Mutating a nanobody against a DUF960 protein

The target is a DUF960 domain-containing protein from Lachnospiraceae bacteria, and the sequence used here may be just one domain of it.

Target sequence: MKIQRYMTKGIQENLPIQLQFALWELQMNLRATEKDIDYLQVYRLSTIVKDSKTFQVIHHEAEKPKYSAVYCLEAEISVKDKIYIITDNYEDSLVETMLFASEY

The binder is a 123-residue nanobody, which starts as: QVQLVESGGGLVQAGGSLRLSCAASGATFSTKAMTWFRQAPGKEREFVAAVGPLGVTTTYLPSVKGRFTISRDNAKNTVYLQMSSLKPEDTAVYYCGGADMDNYRDVDGIDYWGQGTQVTVSS

Structure prediction before any mutation:
């Protein structure tokens, strides 16, 4: 199975590169650890401050099958937004595309 | 060439704790998932834990989840395995390894290995 990964121009221009890499790490780990995953993976980005440090919170959610996980990483730049990674299936390949929910 | 050197193994009584370290030298530590495997005498090497390149994701063998914690410090090129509530069945040689994210659970998918460090848990 060949997997090709793309991002919209919106993601490339507006999402910090470290967060782009983090979301791809989450998606790749999902495929490495789960047998079946939803074509639509939702990453809800939010921010918390604890002990005078800023953290990027990522709520990773999907519906069919249901999946829910929360990740927290220390960040100097944090983002509040909703990101999708959408899978399109082809005969011999999968295409994963990262985009803002507003671009869908 | 990449070299991985494990340390922190030893003899400990059941219920005790150990912290394993794996120091990497050479290329590309920060682009690999880092993983711990273990091998008891007469048994196959088995996956224990992994941490993704950015430290965002962790994966554990079910029998160690909640007792073991994997982490990494990319500034020091080091991965750690904090082991607590140790049991005699945790006795093994522990190996550090590096792999791509889609290959880190299988022995055959590991790109490079350390020499191993012995952990012995007495009852």
């Amino acid at each position: 199975m060949k997997i090709q990964r793309y991002m919209t121009k919106g993601i490339q221009e507006n999402l910090p590169i470290q967060l782009q890499f983090a979301l791809w790490e989450l998606q790749m780990n999902l495929r490495a650890t789960e047998k079946d995953i939803d074509y639509l993976q939702v990453y809800r980005l939010s921010t918390i401050v604890k002990d005078s440090k800023t953290f990027q919170v990522i709520h990773h959610e999907a519906e069919k099958p249901k999946y829910s996980a929360v990740y927290c990483l220390e960040a100097e730049i944090s983002v509040k937004d909703k990101i999708y990674i959408i899978t399109d299936n082809y005969e011999d390949s999968l295409v994963e595309t990262m985009l803002f929910a507003s671009e869908y | 060439q990449v070299q991985l050197v494990e340390s922190g193994g030893g003899l400990v009584q059941a219920g005790g704790s150990l912290r394993l370290s794996c120091a990497a030298s050479g290329a590309t530590f920060s682009t690999k998932a880092m993983t711990w495997f273990r091998q008891a005498p007469g048994k196959e090497r088995e996956f224990v834990a992994a941490v993704g390149p950015l430290g965002v994701t962790t994966t554990y063998l079910p029998s160690v989840k909640g007792r073991f914690t994997i982490s990494r410090d990319n500034a020091k090129n080091t991965v750690y395995l904090q082991m607590s509530s140790l049991k005699p069945e945790d006795t093994a040689v522990y190996y550090c390894g590096g792999a791509d994210m889609d290959n880190y659970r299988d022995v055959d998918g590991i790109d490079y290995w350390g020499q191993g460090t012995q952990v012995t848990v007495s009852s």

The site is mostly helical. It includes the target's hydrophobic Phe21, Ala22, Trp24, Leu26, Met28 and Ala32 and polar Gln18, Glu25, Asn29 and Thr33, with Arg5, Tyr71 and Leu73 on nearby strands. Numbering is sequential along each chain and follows no antibody scheme. All structures and effects on binding here are a prediction model's plausible guesses, not measurements.

At the start, the nanobody's CDR2 loop touches the target through Pro53, Leu54, Val56 and Thr57. In its CDR3 loop, Met101 rests against the target's Met28 and Asn29, and Tyr104 hydrogen-bonds to that same Asn29. Each mutant is made from the best nanobody so far, the incumbent.

Val56→Ile, in CDR2, scores above the starting design. Valine lies against the target's Glu25, Leu26, Tyr71 and Leu73. Isoleucine, one carbon larger, picks up Ala22 and loses Tyr71 in this model, while keeping the backbone hydrogen bond to Glu25. It probably fills this largely hydrophobic patch better, and the mutant becomes the incumbent.

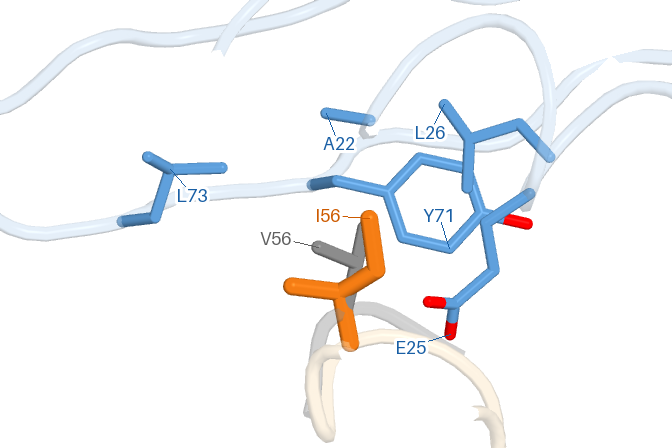
Val56→Ile, with the old side chain in gray, the new one in orange, and the target's Ala22, Glu25, Leu26, Tyr71 and Leu73 in blue. The close-ups each come from a single predicted structure, whose polar contacts are dashed; the text follows the consensus of the predictions, so the two can differ.

Asn103→Tyr, in CDR3, ranks about level with the incumbent. Neither side chain makes a lasting contact with the target, so the added ring appears to have nothing to do in this version of the loop. The mutation is set aside.

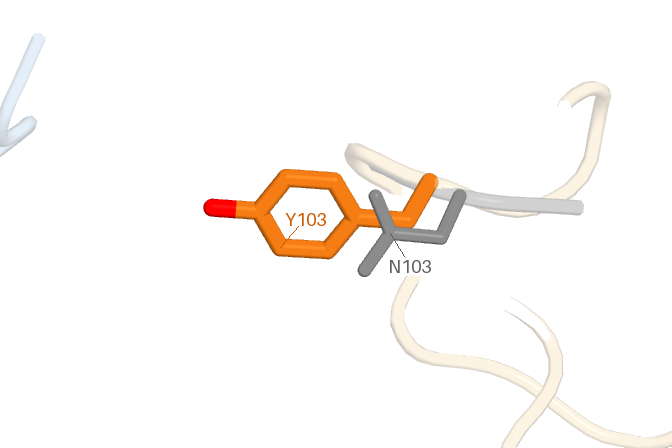
Asn103→Tyr, with no target residue near enough to draw.

Gly52→Arg, Thr57→Ser, Tyr104→Ile and Arg105→Ile together score far below the incumbent. The mutant cannot be placed reliably on the target, so only the old contacts offer clues. Serine lacks the methyl group that may help Thr57 fit against the target's Glu25, Leu26 and Asn29, and isoleucine cannot reproduce a tyrosine's side-chain hydrogen bonding. Arginine also adds bulk where Gly52 grazes the target's Glu25. Any of these could contribute.

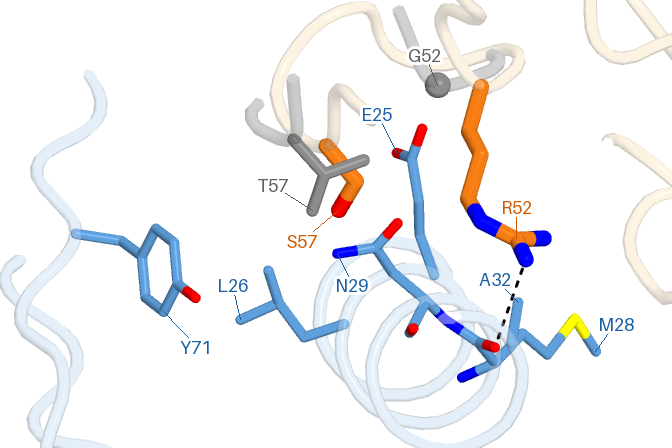
Thr57→Ser and Gly52→Arg, with the target's Glu25, Leu26, Met28, Asn29, Ala32 and Tyr71.

A mutant carrying Gly52→Thr, Ile56→Leu, Thr59→Ala and Asp102→Met ranks far lower too, and its position on the target is uncertain. Of the four residues replaced, only Ile56 makes substantial contact. Leucine branches differently and may fit that patch poorly, or threonine may crowd position 52, but the effects cannot be separated.

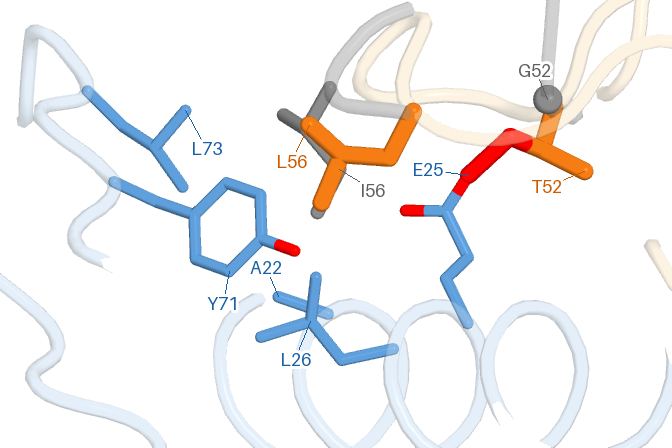
Ile56→Leu and Gly52→Thr beside the target's Ala22, Glu25, Leu26, Tyr71 and Leu73.

Thr59→His, in CDR2, scores below the incumbent. Threonine only brushes the target's Asn29 and Thr33, whereas histidine hydrogen-bonds to the first and leans on the second. However, the nanobody's Tyr104 loses its own hydrogen bond to Asn29. The two side chains may compete for one partner, so that the new bond costs an old one. The incumbent keeps its threonine.

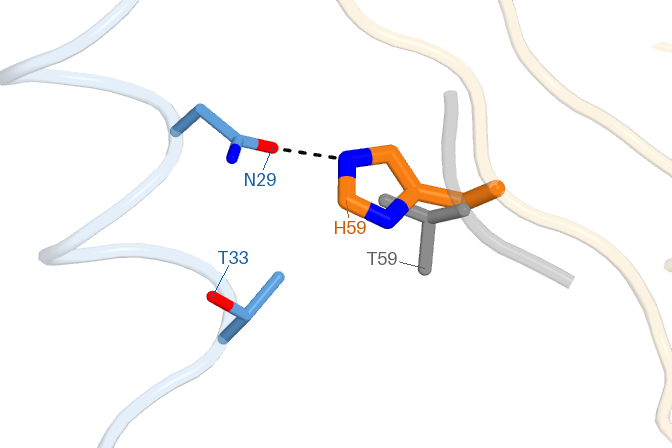
Thr59→His with the target's Asn29 and Thr33.

With Asp102→Lys in CDR3, the nanobody ranks lower, and no dependable complex emerges. The aspartate sits just within reach of the target's Arg5. Putting a positive charge near that arginine is a plausible cost, although the original contact is too faint to make this a firm explanation.

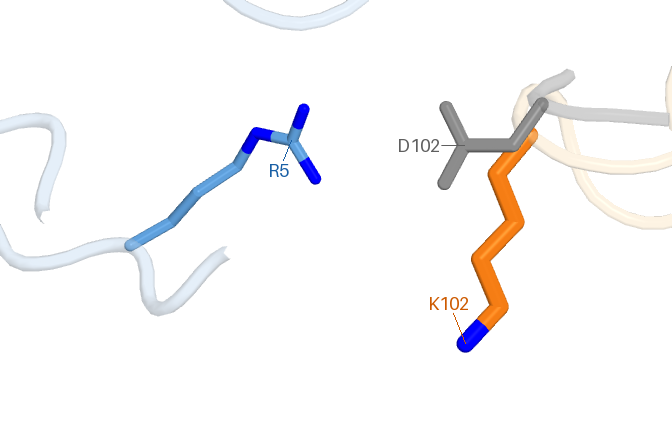
Asp102→Lys with the target's Arg5.

Combining Thr59→His, Asn103→Tyr, Tyr104→Ser and Arg105→Leu gives a mutant that ranks higher. His59 again bonds to the target's Asn29 and touches Thr33, and Tyr103 now lies across the target's Met28, Asn29 and Ala32. Ser104 gives up the old tyrosine's contacts, while Leu105 just reaches Ala32. In CDR2, Pro53 gains the target's Met28, Ile56 and Thr57 lose Leu26, and Thr57 sits less snugly on Glu25 but keeps its hydrogen bonds.

Two mutations that fail to help alone are thus part of an improvement. One reading is that shrinking residue 104 leaves the target's Asn29 to His59 and makes room for Tyr103 on the helix, though no mutant isolates that step. All four are carried forward.

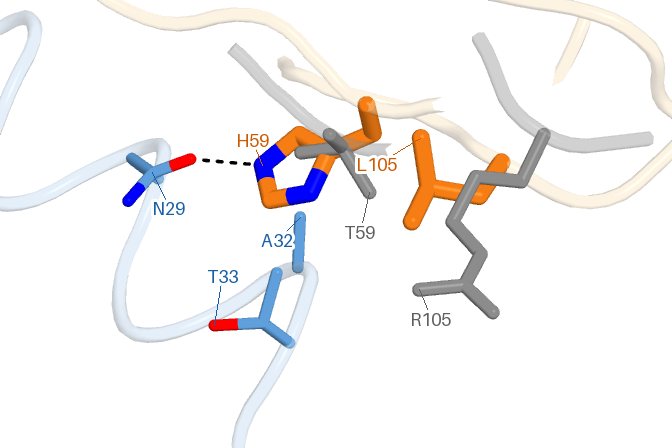
Thr59→His and Arg105→Leu near the target's Asn29, Ala32 and Thr33.

Ile56→Gln, Thr57→Val and Tyr103→Arg score far below this new incumbent, with no trustworthy placement on the target. Each alters a working contact. Glutamine brings a polar amide to the patch around the target's Ala22, Tyr71 and Leu73. Valine has threonine's shape but lacks the hydroxyl that bonds to Glu25, and arginine replaces a ring on the helix with a flexible, charged chain. All three are reasonable suspects.

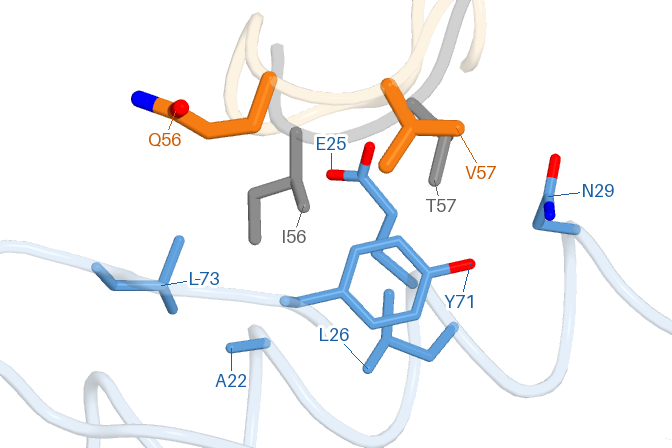
Thr57→Val and Ile56→Gln, overlaid on the incumbent's pose, with the target's Ala22, Glu25, Leu26, Asn29, Tyr71 and Leu73.

The set Pro53→Arg, Gly55→His, Tyr103→Met and Leu105→Ile ranks far lower, and the prediction does not settle on a complex. In the incumbent, Pro53 and Tyr103 both touch the target's Met28, while the other two residues make only glancing contact. Losing that packing may matter, and replacing both a proline and a glycine could also reshape CDR2.

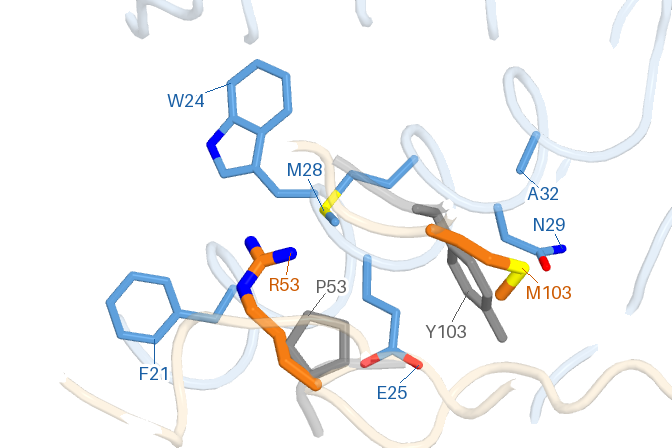
Pro53→Arg and Tyr103→Met, overlaid on the incumbent's pose, with the target's Phe21, Trp24, Glu25, Met28, Asn29 and Ala32.

Gly52→Ile, Leu54→Met and Tyr103→Phe produce a mutant that scores far below the incumbent and has no reliable docking position. The latter two mutations are chemically mild, although Leu54 covers the target's Phe21 and Ala22, and Tyr103 also lies on the helix. Glycine to isoleucine is the largest jump in size and might crowd the loop beside the target's Glu25.

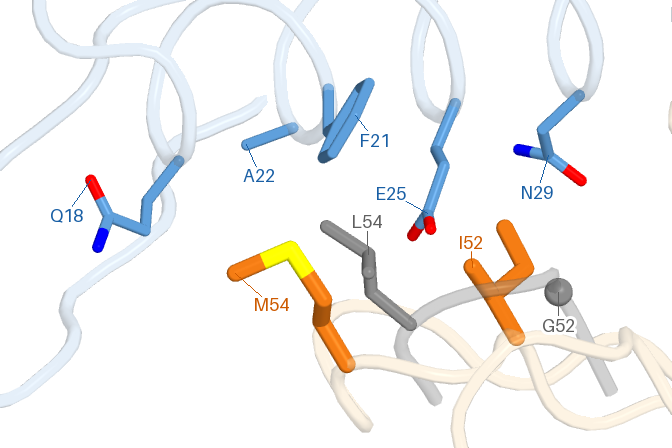
Leu54→Met and Gly52→Ile with the target's Gln18, Phe21, Ala22, Glu25 and Asn29.

With Gly52→Tyr, Pro53→His, Ile56→Asn and Tyr103→Phe, the nanobody again ranks far lower. Its new contacts cannot be read with confidence. All three replaced CDR2 residues border the target's Glu25, so two aromatic rings and a polar substitute for isoleucine could well disturb the fit around it.

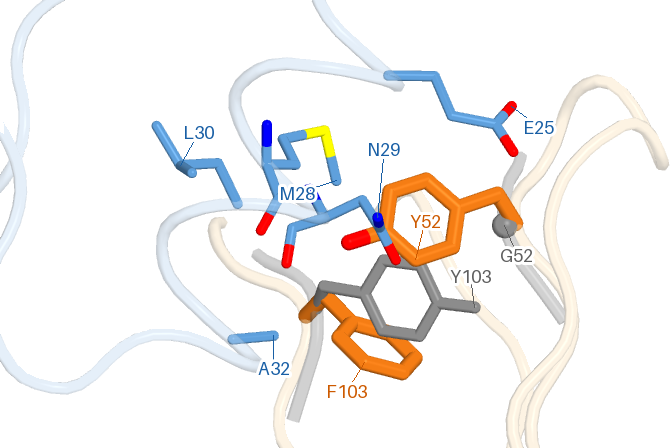
Tyr103→Phe and Gly52→Tyr, overlaid on the incumbent's pose, with the target's Glu25, Met28, Asn29, Leu30 and Ala32.

Gly55→Ala, Tyr103→Asn, Ser104→Tyr and Leu105→Arg, which include a return to the starting CDR3, score far below the incumbent. Asn103 loses the tyrosine's hold on the target's Met28, Asn29 and Ala32, and the restored Tyr104 merely skims Thr33. Arg105 finds no steady partner, and Pro53 loses the target's Met28, although Met101 gains Asn29. Ala55 touches as little as glycine does. This fits the idea that the original CDR3 pairs poorly with His59, though the alanine may also contribute.

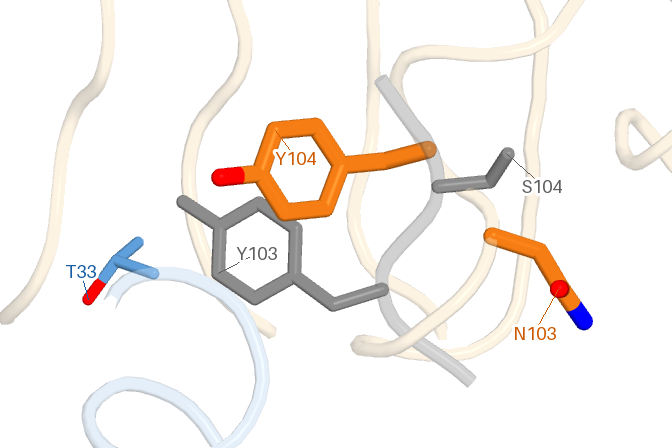
Tyr103→Asn and Ser104→Tyr near the target's Thr33, with the incumbent overlaid on the mutant's pose.

Leu105→Phe ranks higher. Where leucine hardly reaches the target's Ala32, phenylalanine rests against it. Alanine's tiny side chain leaves a shallow nonpolar spot on a helix, which a flat ring probably covers better. The nanobody's Tyr103 loses contact with the target's Met28, but the mutant still takes over as incumbent.

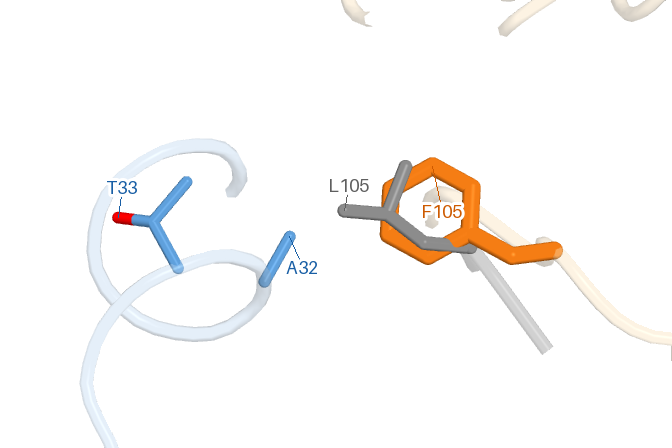
Leu105→Phe with the target's Ala32 and Thr33.

Together, Gly52→Leu, Asp102→Leu, Tyr103→Thr and Phe105→Tyr score far below it and leave the complex uncertain. In this incumbent Asp102 forms a salt bridge with the target's Arg5, which leucine cannot do. The mutant also removes one ring from the target's Ala32, makes the other more polar and enlarges residue 52, so there is no single culprit to name.

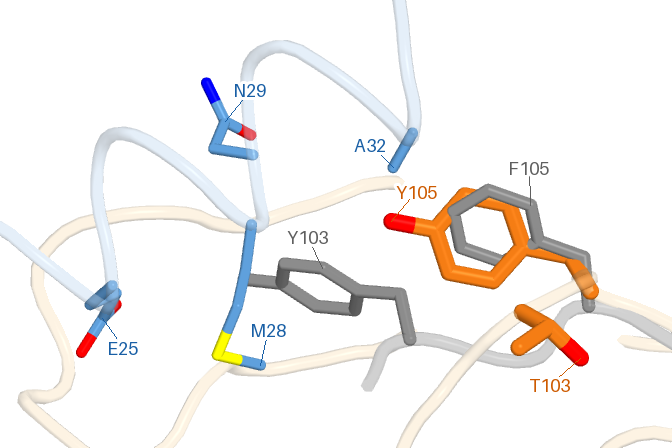
Tyr103→Thr and Phe105→Tyr, overlaid on the incumbent's pose, with the target's Glu25, Met28, Asn29 and Ala32.

Leu54→Phe, in CDR2, ranks far lower. The residue keeps its contact with the target's Phe21 and its backbone hydrogen bond to Glu25, but the ring lies against Glu25 instead of Ala22. Farther away, the nanobody's Asp102 loses its salt bridge to Arg5. Leucine's shape seems to suit this spot better than a larger ring, although these modest shifts do not fully explain so large a drop.

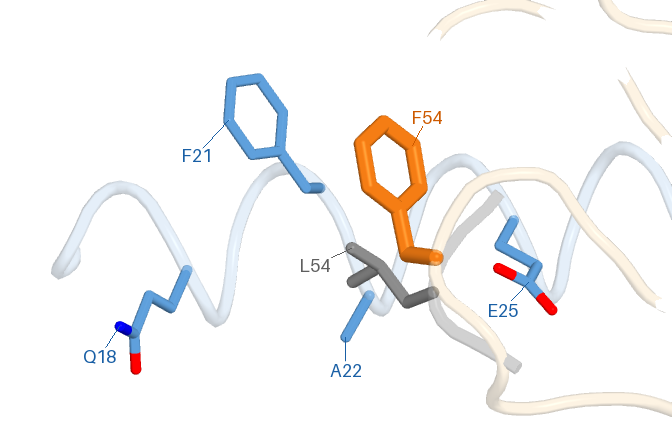
Leu54→Phe with the target's Gln18, Phe21, Ala22 and Glu25.

Lys32→Tyr in CDR1, Gly55→Asn in CDR2 and Asp102→Lys in CDR3 together score above the incumbent. The nanobody's residue 32 has no steady contact before or after, and residue 55 still only grazes the target's Glu25. Lys102 gives up the salt bridge to Arg5 and lightly touches Met28. The visible gain is next door, where the unchanged Met101 settles against the target's Trp24 and Met28.

A small rearrangement of CDR3 may more than repay the lost salt bridge. Since Asp102→Lys alone ranks lower in an earlier incumbent, its effect may depend on its surroundings, and none of the three can be credited separately. All are kept.

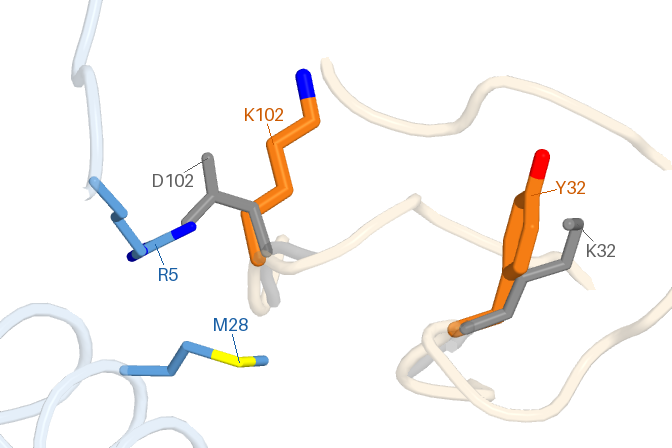
The nanobody's Asp102→Lys and Lys32→Tyr, with the target's Arg5 and Met28.

Pro53→His scores far below the incumbent, and the mutant cannot be positioned with confidence. Proline fits against the target's Glu25 and Met28 while restricting the loop's backbone. Histidine is larger and lacks that restraint, so it may spoil both the packing and the neighboring hydrogen bonds. Proline stays.

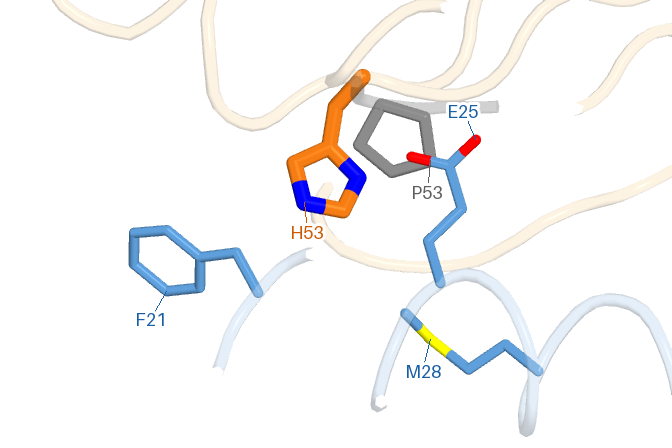
Pro53→His with the target's Phe21, Glu25 and Met28.

The best design overall carries Lys32→Tyr, Gly55→Asn, Val56→Ile, Thr59→His, Asp102→Lys, Asn103→Tyr, Tyr104→Ser and Arg105→Phe. It ranks far higher than the start, with a confidently predicted interface.

Final sequence: QVQLVESGGGLVQAGGSLRLSCAASGATFSTYAMTWFRQAPGKEREFVAAVGPLNITTHYLPSVKGRFTISRDNAKNTVYLQMSSLKPEDTAVYYCGGADMKYSFDVDGIDYWGQGTQVTVSS

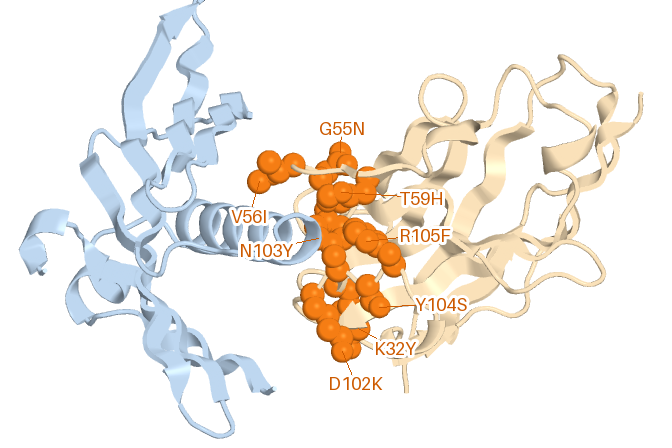
The final complex, with the target in pale blue, the nanobody in pale orange, and side chains that differ from the start as orange spheres.

The predictions favor a binder whose CDR2 holds the target's Glu25 through backbone hydrogen bonds from positions 54, 56 and 57, plus the hydroxyl of Thr57. Around that polar center they favor compact hydrophobic side chains: proline at 53, leucine at 54 over the target's Phe21 and Ala22, and isoleucine at 56 toward Tyr71 and Leu73. Along the helix, the favored combination has His59 bonding to the target's Asn29, Tyr103 covering Met28, Asn29 and Ala32, a small residue at 104, and Phe105 on Ala32. Met101 adds packing against the target's Trp24 and Met28 and a backbone hydrogen bond to Arg5.

The clearest things to avoid in the binder, on these predictions, are histidine at 53 and phenylalanine at 54, followed by His59 alongside the original CDR3. Every mutant that replaces Gly52 or makes residue 56 polar also ranks far lower, though always with other mutations present. Elsewhere, especially at 59, 102 and 103, the predictions favor judging a mutation together with its neighbors.